The binder, a nanobody, covers a surface built mostly from the strands of its target, a SLAP domain-containing protein from Companilactobacillus keshanensis. Nonpolar and aromatic side chains sit there among polar and charged ones, with a short helix alongside. All structures and binding effects described here come from computation, not measurement.

The target sequence is: MIRLQLAPNSDWKNDKKMVLDGVTYYRVSTNAWVKASDVYIYVYNKSKVRVNPDKNTRVIKPTGKLTDRALESSTDWKTDRYATINNEMYYRVSTEGFVKASEVHEYK

The starting nanobody is: DVQLQASGGGSVQAGGSLRLSCVASQNIFSTVSGGWYRQVPGSQRERVALIFKKLIEYAGSVEGRFTISRDNAKNSIYLQMNNLKPEDSAVYYCRANYNRVYWGQGTQVTVSS

Residues are numbered sequentially along each chain, without an antibody numbering scheme, and every mutation is in the binder. At the start, the binder's CDR2 makes most of the contacts: F52 rests against target Y82, M89, Y91 and A101, L55 lies on V43, Y82, A83 and M89, and K53 forms a salt bridge with E106. Each candidate is made from the running best and compared with it.

Is the E57V candidate expected to keep, gain or lose binding to the target? It is likely to gain binding. The CDR2 glutamate lies against target T84 and hydrogen-bonds to it, whereas valine touches target N87 and M89. Binder N97 also picks up a hydrogen bond to target N52. A compact nonpolar group probably suits the methionine's surroundings better than a charge that is costly to shield from water. E57V is carried forward.

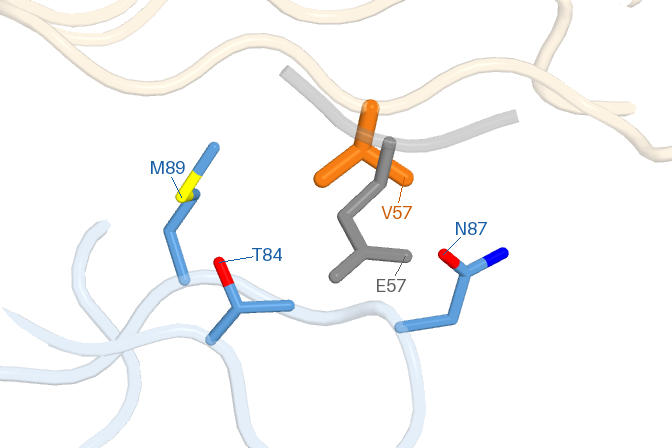
E57V is shown near target T84, N87 and M89, with the old side chain gray, the new one orange and the target's residues blue. Throughout, dashed lines are the polar contacts of just the one model drawn; the description keeps to bonds found in a majority of the models.

Is S33V a gain-of-affinity mutation? Yes, predicted affinity improves greatly. Serine at this CDR1 position has no steady contact, but valine reaches target M89, plausibly extending the nonpolar cover over it. Binder K53 gains a hydrogen bond to target N45, while binder N97 loses those to target N52 and the backbone of A101 and V104. The running best now carries E57V and S33V.

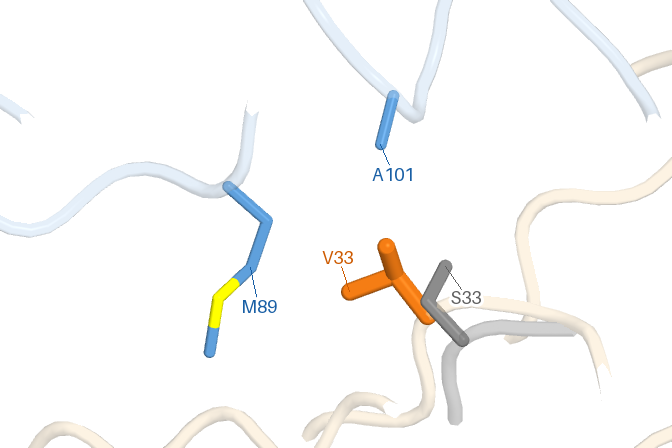
S33V is shown with target M89 and A101.

For binding, is F52L with V57A an upgrade or a downgrade? Neither; it is modelled as a sideways move. In CDR2, leucine keeps target Y82, M89 and Y91 but loses A101, and alanine keeps N87 but loses T84 and M89. Binder V33 also leaves target M89. New hydrogen bonds from binder R95 and N97 may make up for the thinner packing. The running best stays.

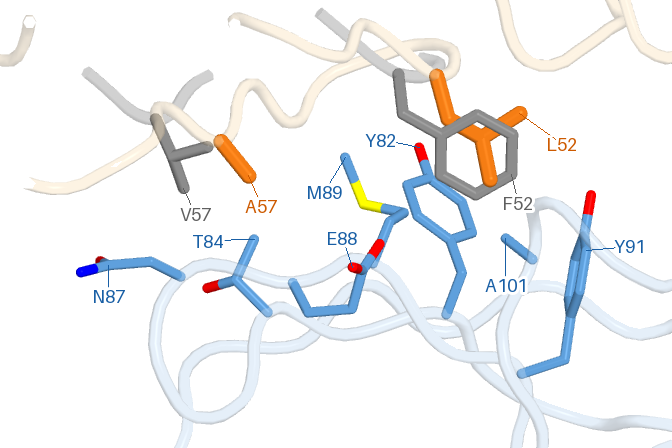
F52L and V57A are shown with target Y82, T84, N87, M89, Y91 and A101.

Should we expect I56F to keep, gain or lose binding? It is likely to lose binding. Isoleucine and phenylalanine alike only graze target M89 from this CDR2 position, so the contacts do not explain the drop. The mutation is set aside.

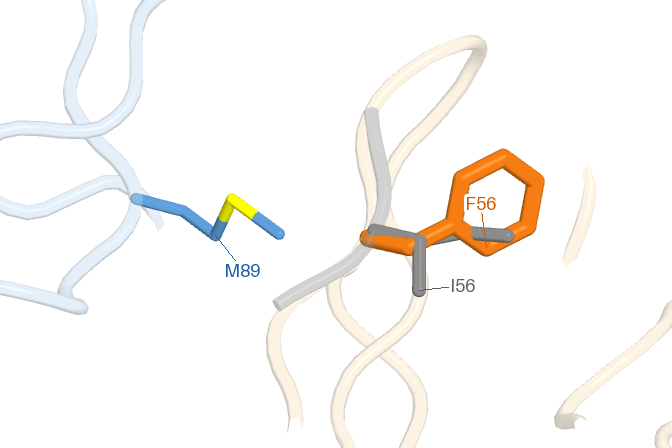
I56F is shown beside target M89.

Does L55K with Y98W raise affinity? No, predicted affinity falls sharply. Beforehand, binder L55 nestles among target I2, V43, Y82, A83, T84 and M89, and Y98 in CDR3 leans on target H105. Afterward, the binder cannot be placed reliably, so no new contacts can be described. A charge in that largely nonpolar patch could be costly, but the two mutations cannot be judged separately. Neither is kept.

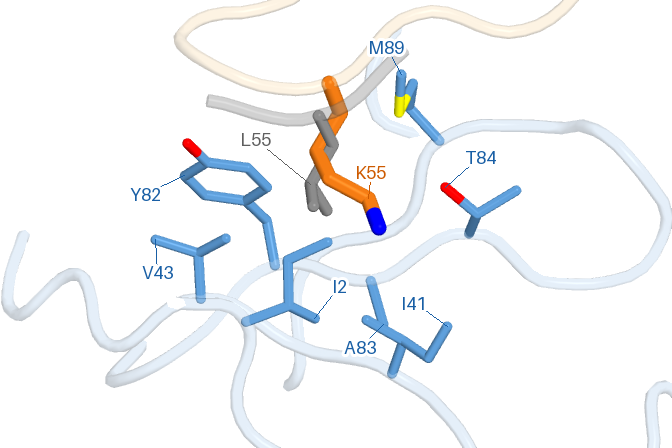
L55K is shown with target I2, V43, Y82, A83, T84 and M89.

Is L50F an upgrade or a downgrade for binding? It is a predicted downgrade. Both side chains at this CDR2 position lie against target M89. The rigid ring may fit less comfortably, although the contacts alone give no reason. Leucine stays.

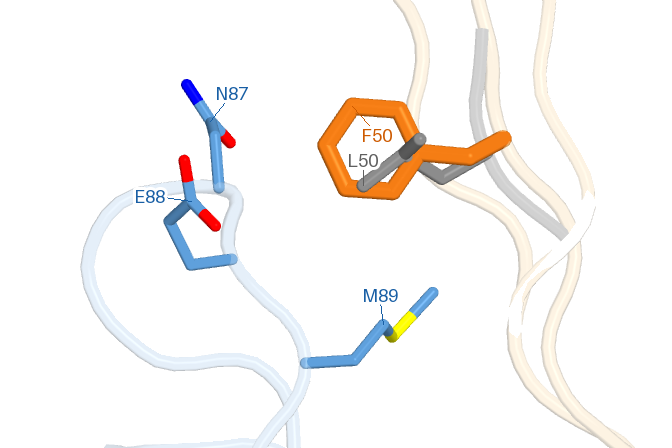
L50F is shown with target N87, E88 and M89.

Is the L55V candidate expected to keep, gain or lose binding? It is likely to lose a great deal. The binder's position on the target becomes uncertain, and this time a single mutation is responsible. Valine is nonpolar too, but it is shorter and branches next to the backbone, so it probably cannot fill the space leucine occupies around target V43, Y82 and M89. It is not carried forward.

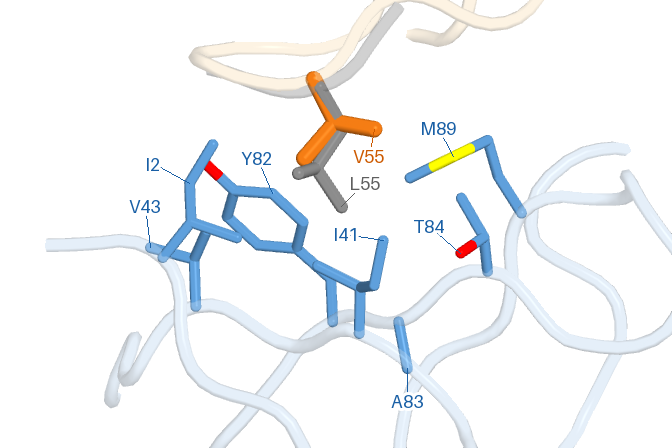
L55V is shown with target I2, V43, Y82, A83, T84 and M89.

Is L55M with R100S a gain-of-affinity pair? No, it greatly reduces predicted affinity. The pair replaces the well-surrounded CDR2 leucine and a CDR3 arginine that only brushes target N52, and no dependable binding arrangement emerges. The leucine's broader contact makes it the likelier cause, though this candidate cannot establish that. The running best stands.

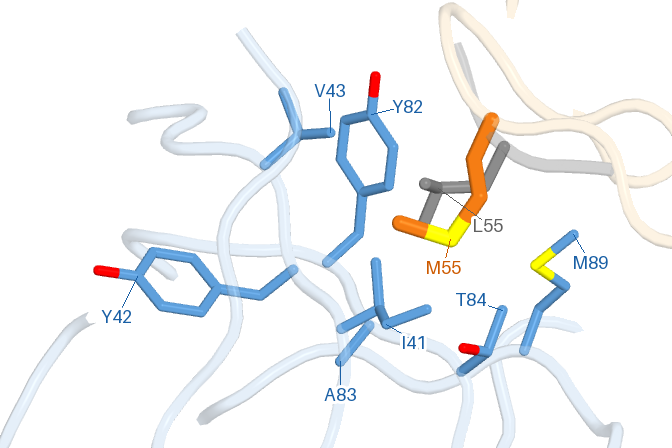
L55M is shown with target I41, Y42, V43, Y82 and M89.

For binding, is K54R with L55M an upgrade or a downgrade? It is a large downgrade in the model. At CDR2 position 54, arginine retains lysine's backbone hydrogen bond to target Y82 but gives up contact with V43. Methionine keeps most of leucine's partners, losing target I2 and adding I41 and Y42. Its longer, flexible chain may reach farther while fitting less snugly, but either mutation could contribute. Both are dropped.

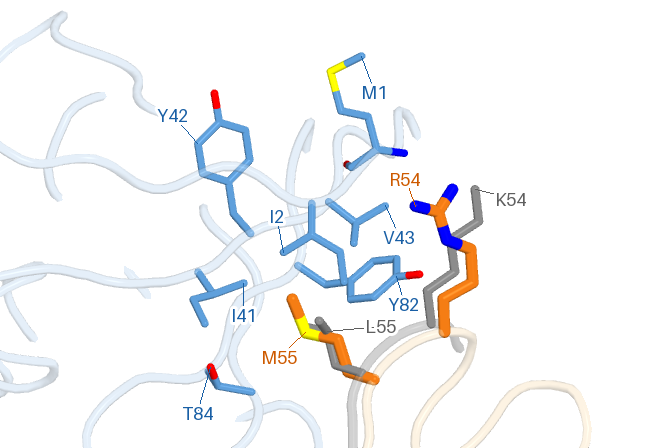
K54R and L55M are shown with target I2, I41, Y42, V43, Y82 and T84.

Would G34A with V101T keep, gain or lose binding? The pair is likely to gain binding. Neither position 34 in CDR1 nor position 101 in CDR3 touches the target steadily, before or after, yet binder T31 now meets target E106. The benefit may be indirect, perhaps through steadier loops, since alanine restricts a backbone more than glycine does. Neither mutation can take sole credit, and both join E57V and S33V in the running best.

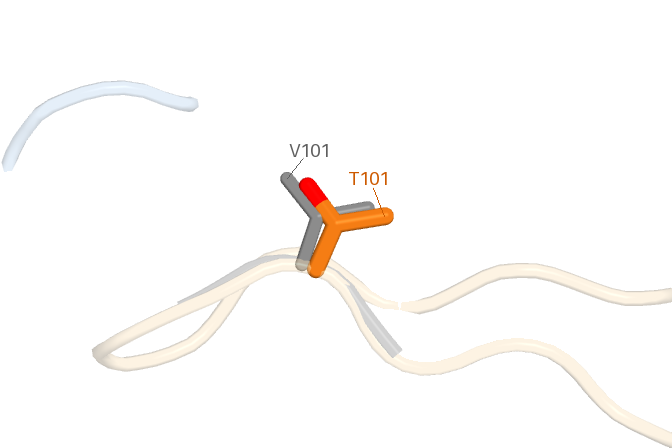
V101T is shown with no target residue close enough to be drawn.

Is T31R a gain-of-affinity mutation? No, predicted affinity is about the same. The CDR1 threonine rests on target E106, while arginine only skims E106 and Y91, without the salt bridge that opposite charges might suggest. Binder V57 and Y58 gain contacts with target N87, perhaps compensating. Threonine is retained.

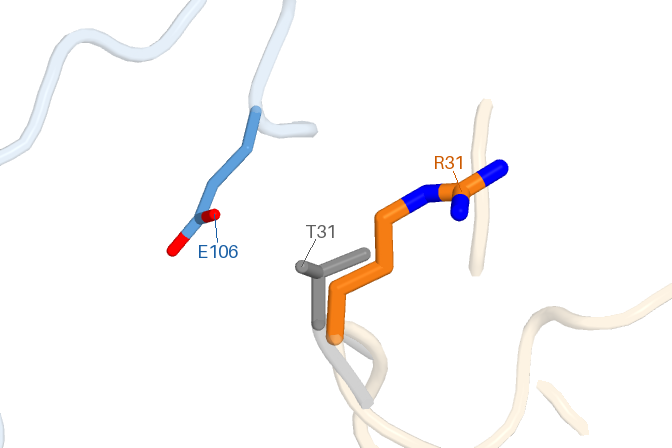
T31R is shown beside target E106.

Is L55Y an upgrade or a downgrade for binding? It is computed to be a downgrade. Tyrosine hydrogen-bonds to the backbone of target I41 and Y42 but loses leucine's contacts with I2 and V43. Binder L50 also leaves target M89, binder K54 loses its backbone bond to target Y82, and the salt bridge from binder E63 to target K17 breaks. Making room for the ring seems to cost more than the new bonds repay, and leucine stays.

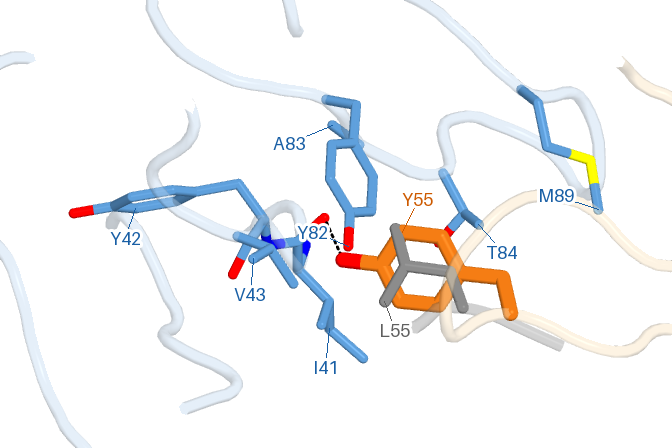
L55Y is shown with target I41, Y42, V43, Y82 and M89.

Is the Y98R candidate expected to keep, gain or lose binding? It is likely to keep it. This CDR3 position retains its backbone hydrogen bond to target N52, which needs no particular side chain, but loses contact with H105. Binder T31 leaves target E106, while binder V57 and Y58 engage target N87. These shifts appear to balance, and the running best is unchanged.

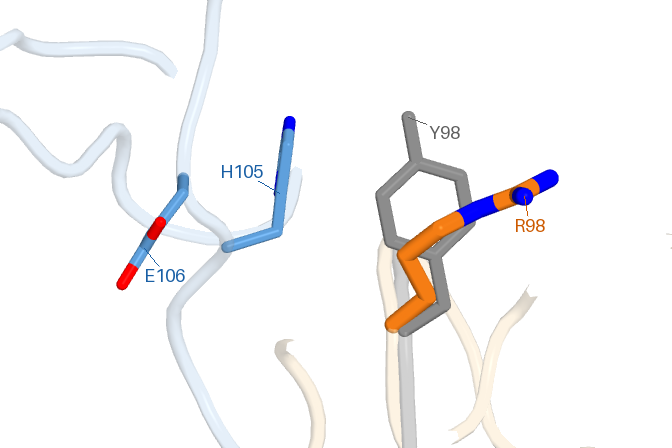
Y98R is shown with target H105 and E106.

Does L55W raise affinity? No, it lowers predicted affinity steeply. Tryptophan reaches target I41 and Y42 but loses I2 and M89, and neighboring binder K54 comes away from target V43. The double ring is presumably too bulky to sit as leucine does, so added nonpolar surface is no substitute for shape. It is set aside.

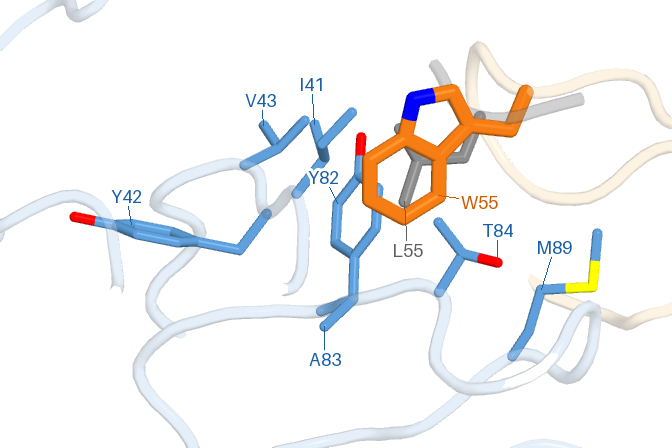
L55W is shown with target I41, Y42, V43, Y82 and M89.

For binding, is L55Y with N99E an upgrade or a downgrade? It is a large predicted downgrade. Tyrosine again bonds to the backbone of target I41 and Y42, now losing M89 as well as I2 and V43. In CDR3, glutamate touches target H105 just as asparagine does. Binder K54 loses its hold on target V43 and Y82, and framework residue R47 loses its hydrogen bond to target N87. The drop exceeds that for L55Y alone, suggesting that N99E adds a cost in this combination. Neither is kept.

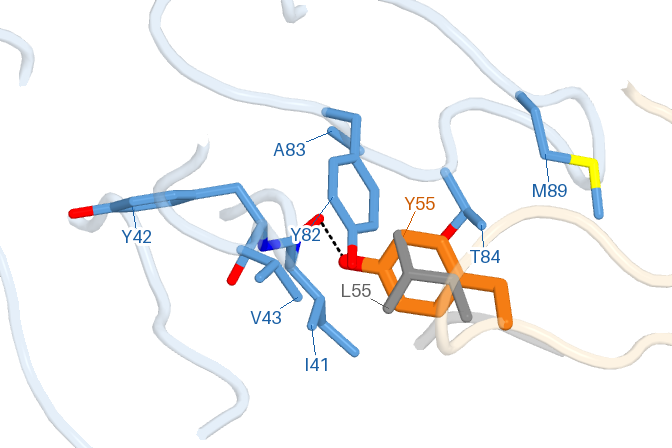
L55Y is shown with target I41, Y42, V43, Y82, T84 and M89.

Should K53L with L55I keep, gain or lose binding? The pair is expected to lose heavily. Binder K53 lies on target Y82, hydrogen-bonds to N45 and S47, and forms a salt bridge with E106. Leucine cannot make those polar links and merely brushes target I2. The binder settles in a different orientation, with I55 against target T84, N87 and E88. Losing the charge and reshaping position 55 could each unseat CDR2, and both mutations are dropped.

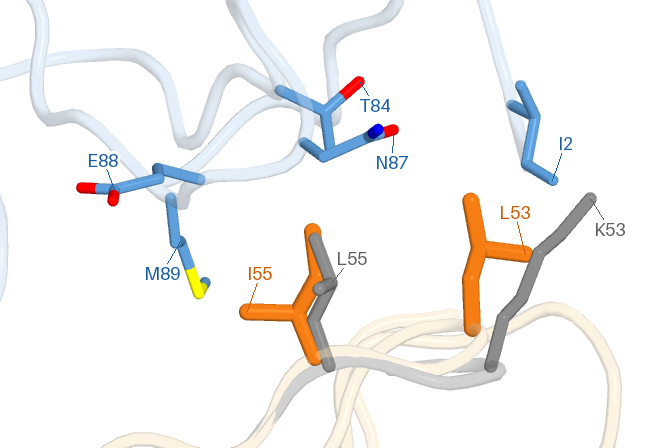
K53L and L55I are shown with target I2, T84, N87, E88 and M89, with the old binder laid onto the new pose.

Is N97R with N99K a gain-of-affinity pair? No, it reduces predicted affinity. In CDR3, arginine keeps contact with target S102, adding a hydrogen bond to its backbone and a salt bridge to target D54, while lysine stays on target H105. However, binder Y98 loses target N52 and H105, and binder T31 loses target E106. The longer, charged side chains may disturb their neighbors enough to outweigh the new bonds. The running best stands.

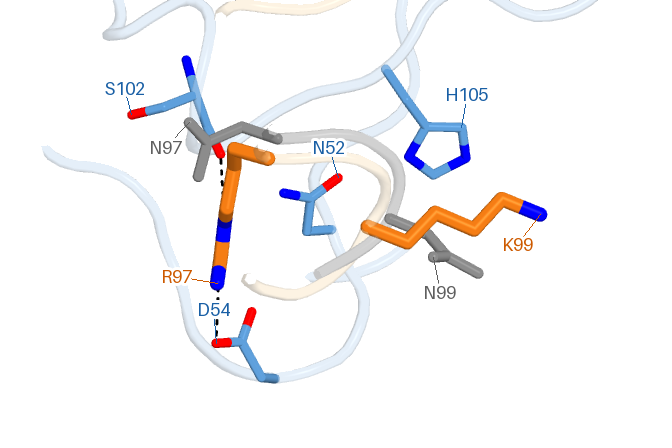
N97R and N99K are shown with target N52, D54, S102 and H105.

The best design overall carries S33V, G34A, E57V and V101T. Its modelled interface is confident, and it is predicted to bind far better than the starting nanobody.

Its sequence is: DVQLQASGGGSVQAGGSLRLSCVASQNIFSTVVAGWYRQVPGSQRERVALIFKKLIVYAGSVEGRFTISRDNAKNSIYLQMNNLKPEDSAVYYCRANYNRTYWGQGTQVTVSS

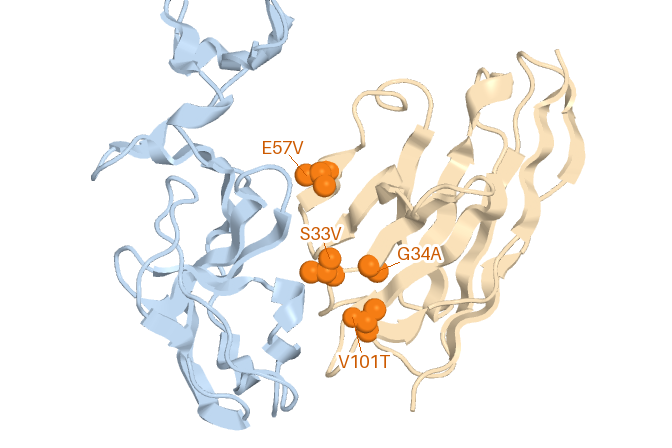
The whole final complex is shown with the target pale blue, the binder pale orange and the side chains that differ from the start as orange spheres.

For this target, the predictions favor a closely fitted nonpolar cover over V43, Y82 and M89, supplied mainly by CDR2. Leucine is preferred at binder position 55, where every replacement tried, alone or paired, lowers predicted binding. Valines at 33 and 57 join L50 and F52 around target M89, though leucine at 52 and alanine at 57 are tolerated together. A34 and T101 are favored as a pair, without touching the target.

Around that core, the best model keeps polar partners: binder K53 for target N45, S47 and E106, the backbone of binder K54 for target Y82, binder R47 for target N87 and E88, and binder E63 for target K17. These are seen in the structure rather than tested singly. Binder positions 31 and 98 accept arginine with no clear benefit. The predictions argue against shrinking or enlarging L55, placing phenylalanine at 50 or 56, and pairing positive charges at 97 and 99. They favor a new hydrogen bond or salt bridge only when the surrounding fit survives.